The binder covers a patch of a TusA family sulfurtransferase from Haemophilus where a short strand, a loop and one face of a helix lie side by side. It is a nanobody of 118 residues, numbered here sequentially along the chain rather than by an antibody scheme. All structures and effects on binding described below come from computation, and none has been measured at the bench.

The target sequence is: MQTYSLDLTGYRCPMPLLIAKQTFINCSKPSQFCLLLNIESYIDIKQLCKNLAIDILDESQNNQQIRMLLKVNR

The starting nanobody is: QVQLVETGGGLVQPGGSLKLSCAASGSISSFMFVGWYRQAPGKQRELVATMFSNGNTYSEDSVKGRFTISRDNAKNTVYLQMNSLKPEDTAVYYCNAADRDDLSPKYWGQGTQVTVSS

Predicted structure:
């Protein structure tokens, strides 16, 4: 199973959500994603995960950034 | 290294139209997205519209229904058709893209000026 890194900290709302959504809907194989996001994007990404039934395996916060480990397309 | 070049800016009357072009030096099908930002004097750069590699598009509410993003893969070019232009649309318009496989590198064009004035 492949793990991909997705650094979204260089984007302001709504681009982090849009990029994540397009990445996940195009994912056809079981994959893990390590997302790095600014804290203001966290709520949007959590809701996206809920809407797409994506498993959040781990999450941690360093200062104003959040790292999430996601399991996409079991 | 991918280069993006914007063209099509200019001066236009309110209610007029312009079509911006973003020509890429490589295949645009390799990008996760290609999109348009704008920056008016004294303001932060803001997203206008973007197109993802699968053809899905997004436009900000302020331009929805007036601006249409499209692409021509054979010419490696993304377009922004701007209709019903308003003075508030006056800004430098920038093309922006990121690779599908590595989103950390982001590519920006030099910008093209759009001025909407009587």
């Amino acid at each position: 199973m492949q793990t991909y890194s997705l650094d979204l900290t260089g984007y302001r709302c709504p681009m982090p959500l849009l990029i994540a959504k397009q990445t996940f809907i195009n994912c056809s194989k079981p994959s893990q994603f390590c997302l790095l996001l600014n804290i203001e994007s966290y709520i949007d990404i959590k809701q996206l995960c809920k809407n797409l039934a994506i498993d959040i395996l781990d999450e941690s916060q360093n200062n104003q950034q959040i790292r999430m480990l996601l399991k996409v397309n079991r | 290294q991918v280069q993006l070049v914007e063209t099509g800016g200019g001066l236009v009357q309110p209610g007029g139209s312009l079509k911006l072009s973003c020509a890429a030096s490589g295949s645009i099908s390799s990008f996760m997205f290609v999109g348009w930002y704008r920056q008016a004097p004294g303001k932060q750069r803001e997203l206008v519209a973007t197109m993802f590699s699968n053809g899905n598009t997004y436009s900000e509410d302020s331009v929805k229904g007036r601006f249409t993003i499209s692409r021509d893969n054979a010419k490696n070019t993304v377009y922004l058709q701007m209709n019903s232009l308003k003075p508030e649309d006056t800004a430098v318009y920038y093309c922006n893209a990121a690779d599908r496989d590595d989103l950390s590198p982001k590519y920006w064009g030099q910008g093209t000026q759009v001025t909407v004035s009587s």

On the target, the strand contributes L6 and D7, and the loop L8, G10, Y11, R12 and P14. The helix presents the hydrophobic M15, L18 and I19, followed by the polar Q22, T23 and N26. The nanobody lays CDR2 along the helix and CDR3 against the strand and loop, while F33 of CDR1 bridges the target's Y11, M15 and I19. The framework takes part too: its Q44 and R45 hydrogen bond to the target's R12, and its L47 rests against P14 and M15. Each mutant is compared with the parent, meaning the best design up to that point.

The first mutant combines N to S at position 56 with L to Y at position 103, and is predicted to bind much worse. In the parent, N56 of CDR2 lies against the target's Q22 and hydrogen bonds to it, while L103 of CDR3 touches the target's L6 and makes a backbone hydrogen bond to Y11. The mutant cannot be placed on the target with confidence. Serine may be too short or tyrosine too bulky, but the two effects cannot be separated.

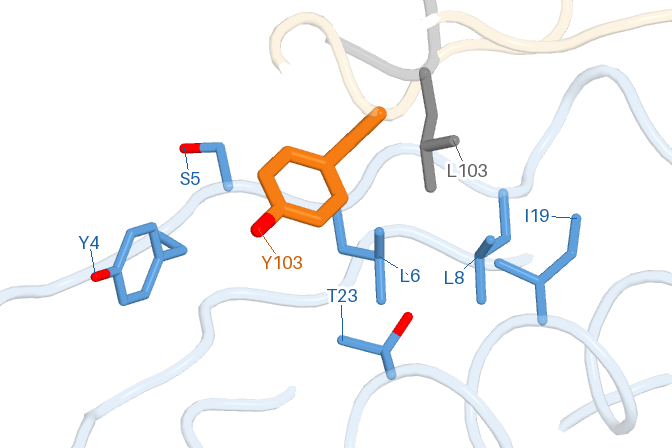
L to Y at position 103, overlaid on the parent's pose near the target's L6, L8 and I19, with the old side chain gray, the new one orange and target residues blue. Throughout, dashed lines are the polar contacts of just the one model drawn; the text goes by what most predictions agree on, which may be fewer bonds.

F to T at position 52 is predicted to be very harmful. The parent's F52, in CDR2, spreads its ring across L18, I19 and Q22 of the target helix, and with threonine there is no reliable binding mode. A small, partly polar side chain presumably leaves much of that hydrophobic surface uncovered.

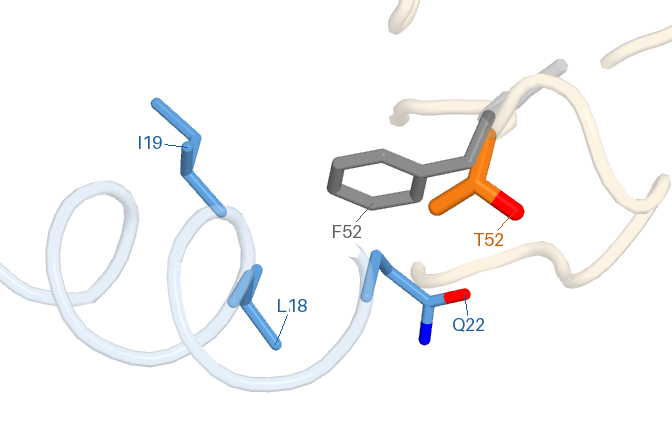
F to T at position 52, overlaid on the parent's pose beside the target's L18, I19 and Q22.

With S to P at position 104, the nanobody is predicted to bind worse. S104 of CDR3 has no persistent contact with the target, yet the mutant's placement becomes uncertain. The contacts offer no explanation, though proline restricts the backbone and could disturb the neighboring L103.

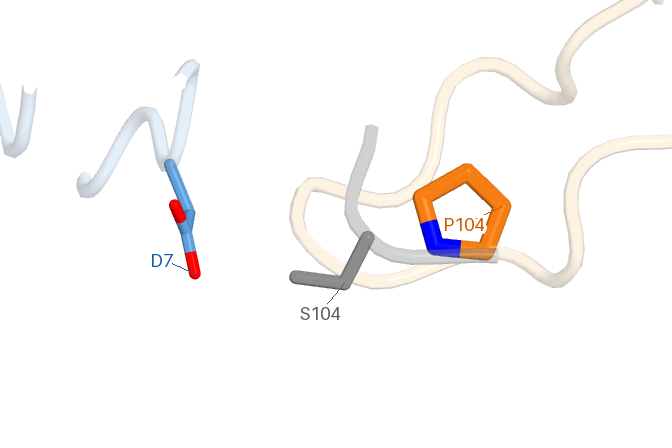
S to P at position 104, shown with the target's D7.

Y to H at position 58 is predicted to be harmful. The tyrosine, in CDR2, leans on the target's P14 and L18, the sort of nonpolar surface that suits an aromatic face. Histidine is smaller and more polar, and in this parent it does not support a well-defined complex.

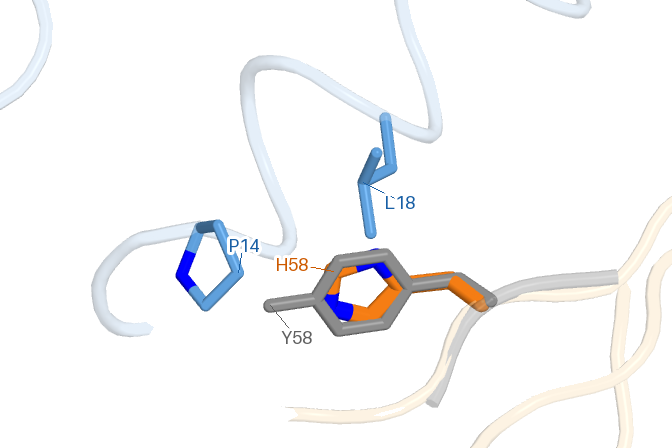
Y to H at position 58, beside the target's P14 and L18.

The next mutant carries F to Y at both position 33 and position 52, and is predicted to bind far worse. In the parent, F33 sits among the target's Y11, M15 and I19, and F52 covers L18, I19 and Q22. The double mutant has no dependable pose. Each mutation adds a hydroxyl, which needs room and is costly to bury without a partner, but either ring or both could be responsible.

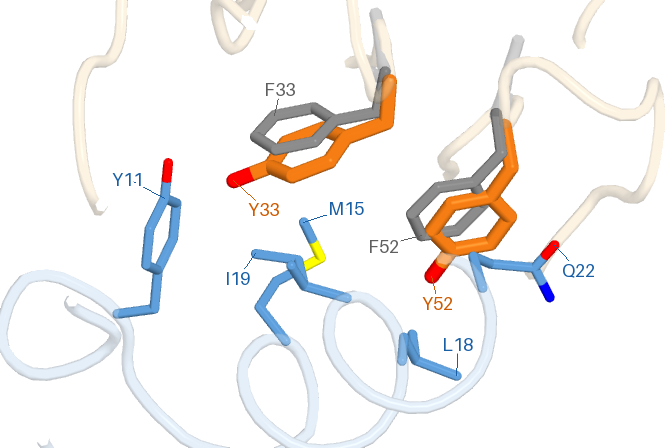
F to Y at positions 33 and 52, overlaid on the parent's pose with the target's Y11, M15, L18, I19 and Q22.

For K to Q at position 106, the prediction is much better binding. Lysine and glutamine do the same job at this end of CDR3: each hydrogen bonds to the backbone of the target's G10 and lies against Y11. The contacts therefore do not account for the gain. One possibility is that a neutral amide makes the bond without the cost of partly burying a charge, in a loop that already carries the target's positive R12. This mutant becomes the parent, and Q106 is carried forward.

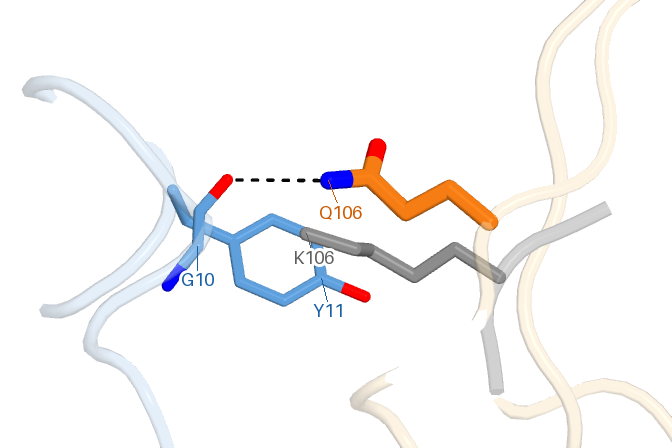
K to Q at position 106, beside the target's G10 and Y11.

Pairing F to L at position 52 with L to F at position 103 is predicted to be very harmful. In the current parent, F52 still covers its stretch of helix, and L103 touches both L6 and Y11 of the target while keeping its backbone hydrogen bond. The mutant's position on the target is unresolved. Both sites stay hydrophobic, which suggests that shape matters in at least one of them.

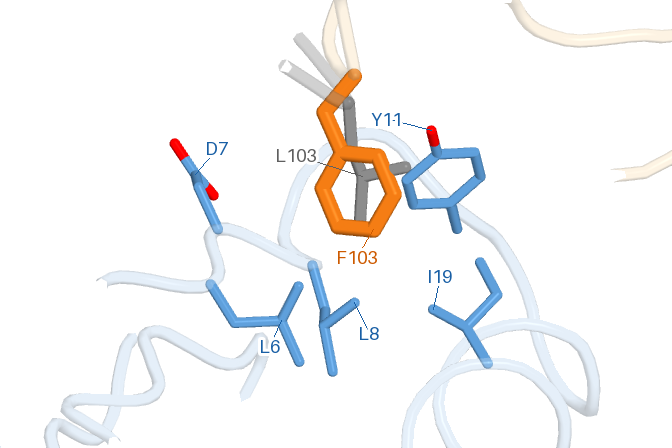
L to F at position 103, among the target's L6, D7, L8, Y11 and I19.

R to P at position 100 gives a mutant predicted to bind much worse. Neither residue makes a lasting contact with the target from this part of CDR3. The visible change is farther along the loop, where the nanobody's L103 loses touch with the target's L6. Proline probably alters the path of the loop, so a residue away from the interface can still matter by positioning one that is in it.

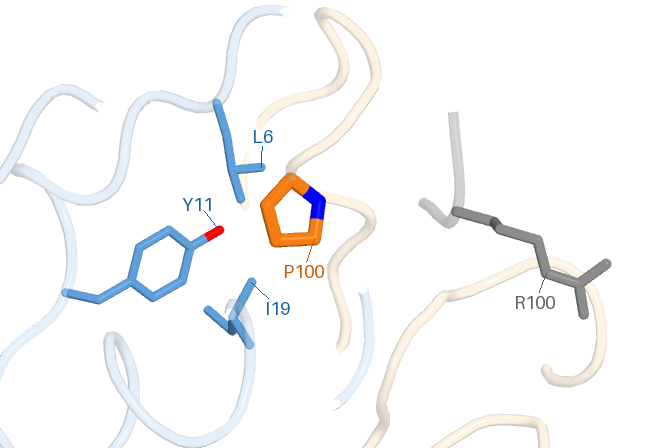
R to P at position 100, with the parent overlaid on the mutant's pose and the target's L6, Y11 and I19 drawn.

F to W at position 52 is predicted to be very harmful. The tryptophan keeps the phenylalanine's contacts with the target's L18, I19 and Q22 and also reaches M15, while the nanobody's L103 now touches I19. The extra contacts do not explain the loss. The larger ring may fit only with strain, and touching more of the target need not mean fitting it more closely.

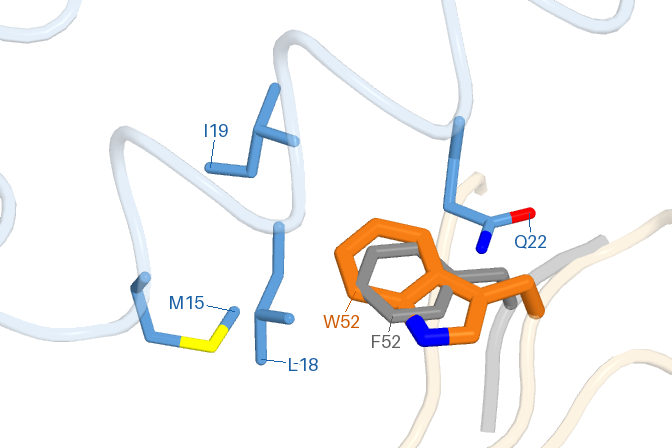
F to W at position 52, against the target's M15, L18, I19 and Q22.

With L to W at position 103, the nanobody is predicted to bind far worse. The leucine's contacts with the target's L6 and Y11 give way to a complex with no trustworthy arrangement. This mutation is made alone, so it shows what the earlier pairs with tyrosine and phenylalanine could only suggest. The space between the target's strand and loop seems poorly suited to a large aromatic side chain.

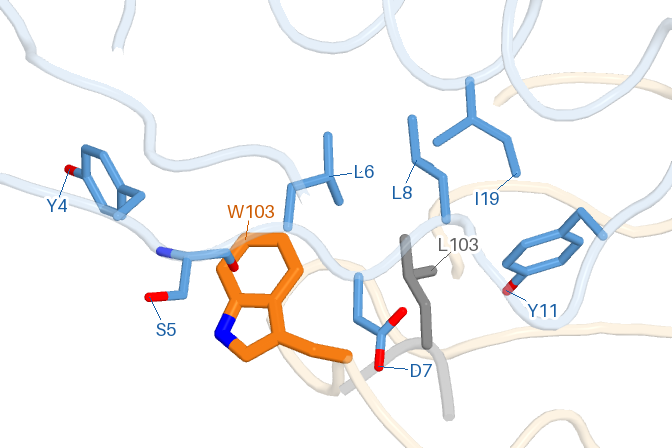
L to W at position 103, with nearby target residues including L6, L8, Y11 and I19.

Q to S at position 106 is predicted to be harmful. The hydrogen bond to the backbone of the target's G10 disappears, and serine only grazes Y11. Polarity alone is evidently not enough. Lysine and glutamine are both long enough to lie along the tyrosine and reach the backbone, whereas serine appears to fall short.

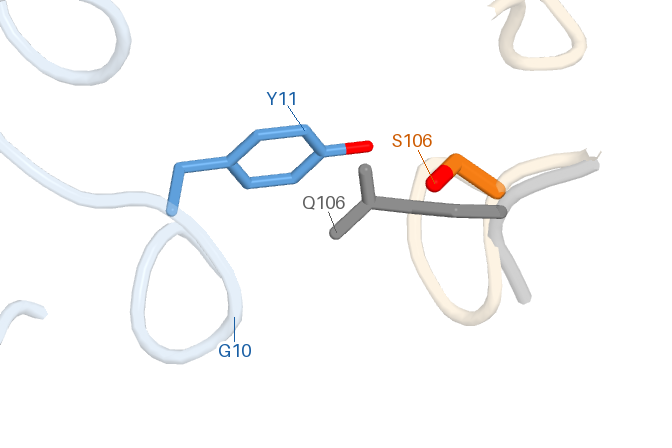
Q to S at position 106, beside the target's G10 and Y11.

The mutant with Y to L at position 58 is predicted to bind much worse. Without the tyrosine against the target's P14 and L18, no clear pose emerges. Leucine is hydrophobic, but its branched shape probably substitutes poorly for a flat ring against proline.

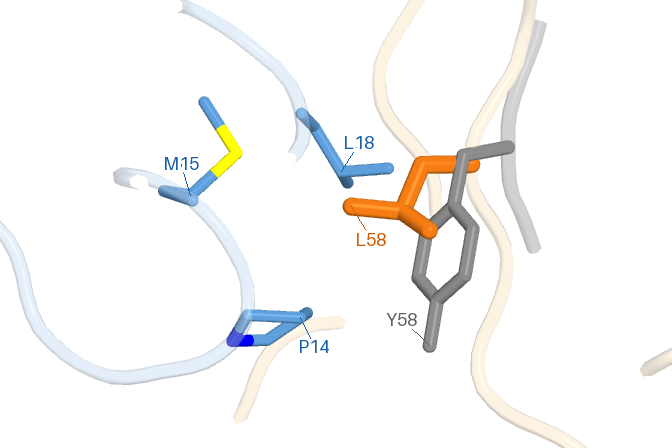
Y to L at position 58, overlaid on the parent's pose near the target's P14, M15 and L18.

Together, T to V at position 50 and F to V at position 52 are predicted to be very harmful. In the parent, T50 of CDR2 just brushes the target's M15, while F52 is well engaged with the helix. The mutant cannot be positioned reliably. Given the other substitutions at 52, losing the ring is a plausible cause, but valine at 50 is not tested alone.

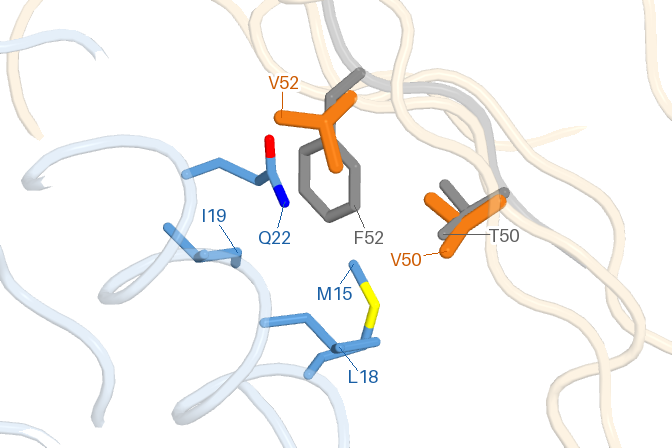
T to V at position 50 and F to V at position 52, overlaid on the parent's pose with the target's M15, L18, I19 and Q22.

For F to H at position 52, the prediction is far worse binding. Histidine keeps a flat ring, but it brings polar nitrogens to the site over the target's L18 and I19, and the complex is no longer well defined. The position seems to need a ring that is both nonpolar and about the size of phenylalanine's.

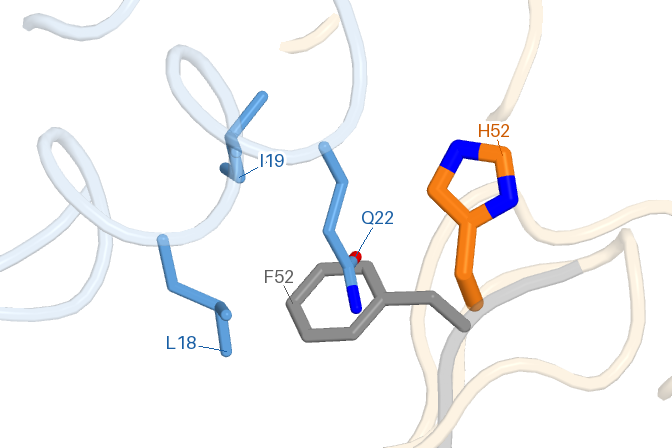
F to H at position 52, beside the target's L18, I19 and Q22.

N to F at position 56, together with Y to H at position 58, is predicted to be helpful. F56 gives up the asparagine's hydrogen bond to the target's Q22 but still lies against that residue. H58 keeps the tyrosine's contacts with P14 and L18, and the nanobody's T50 now settles against the target's M15. Recall that H58 alone was predicted to be harmful in the starting design. The new phenyl ring may compensate for the smaller ring at 58, but this parent also has Q106, and F56 is never tested alone. Both mutations are carried forward in the new parent.

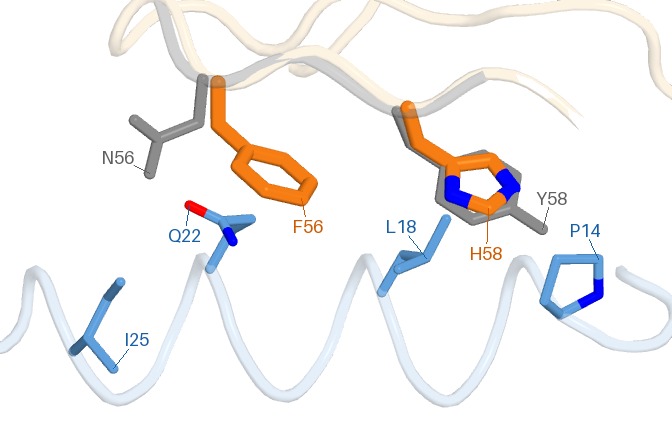
N to F at position 56 and Y to H at position 58, with the target's P14, L18, Q22 and I25.

With L to P at position 103, the nanobody is predicted to bind better. In this parent the leucine touches the target's L6, Y11 and I19, and proline preserves all of this along with the backbone hydrogen bond to Y11. Across the interface, the nanobody's F56 gains a contact with the target's L18. Proline is compact and nonpolar, unlike the bulky aromatics tried here, and it may hold CDR3 in a shape that already fits. That benefit would be specific to the position, since proline at 100 or 104 was predicted to be harmful. P103 is kept.

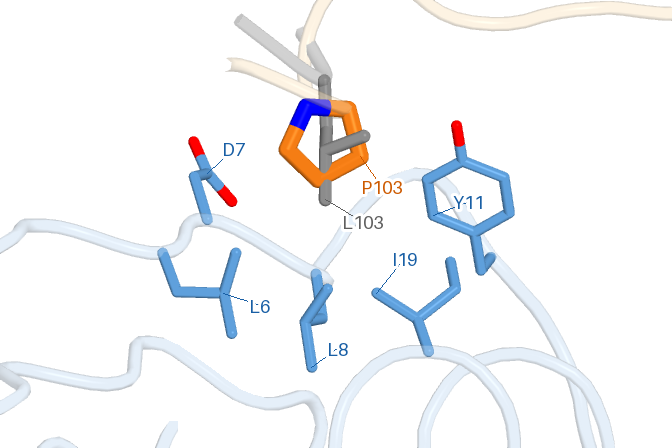
L to P at position 103, among the target's L6, D7, L8, Y11 and I19.

This last mutant is the best design overall. It differs from the start by F56, H58, P103 and Q106, has a confidently modelled interface, and is predicted to bind much better than the starting nanobody.

Its sequence is: QVQLVETGGGLVQPGGSLKLSCAASGSISSFMFVGWYRQAPGKQRELVATMFSNGFTHSEDSVKGRFTISRDNAKNTVYLQMNSLKPEDTAVYYCNAADRDDPSPQYWGQGTQVTVSS

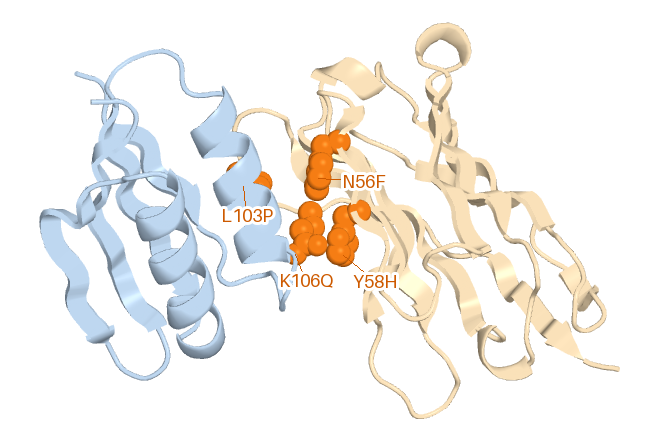
The final complex, with the target pale blue, the nanobody pale orange and the side chains that differ from the start as orange spheres.

Against this target, the predictions favor close, mostly nonpolar coverage of the helix face at M15, L18 and I19. The nanobody's F52 is central, and every mutant that replaces it, whether with something smaller, larger or more polar, is predicted to bind much worse. F33, L47 and T50 cover the target's M15, although only L47's neighbors among these are probed, and only in pairs. Position 58 appears to want a flat ring against the target's P14 and L18, with histidine favored only in the design that also has F56 and Q106. Around the target's Q22, the favored arrangement is a phenyl ring from position 56 with a hydrogen bond from N54.

At the strand and loop, the predictions favor a compact nonpolar residue at position 103, proline above leucine, with its backbone bonded to the target's Y11. At 106 they favor a neutral polar side chain long enough to reach the backbone of G10. The framework hydrogen bonds from Q44 and R45 to the target's R12 are present at both start and finish, but are not tested. The changes to avoid are replacing F52, putting a bulky aromatic at 103, leucine at 58 or a short side chain at 106, and introducing proline at 100 or 104.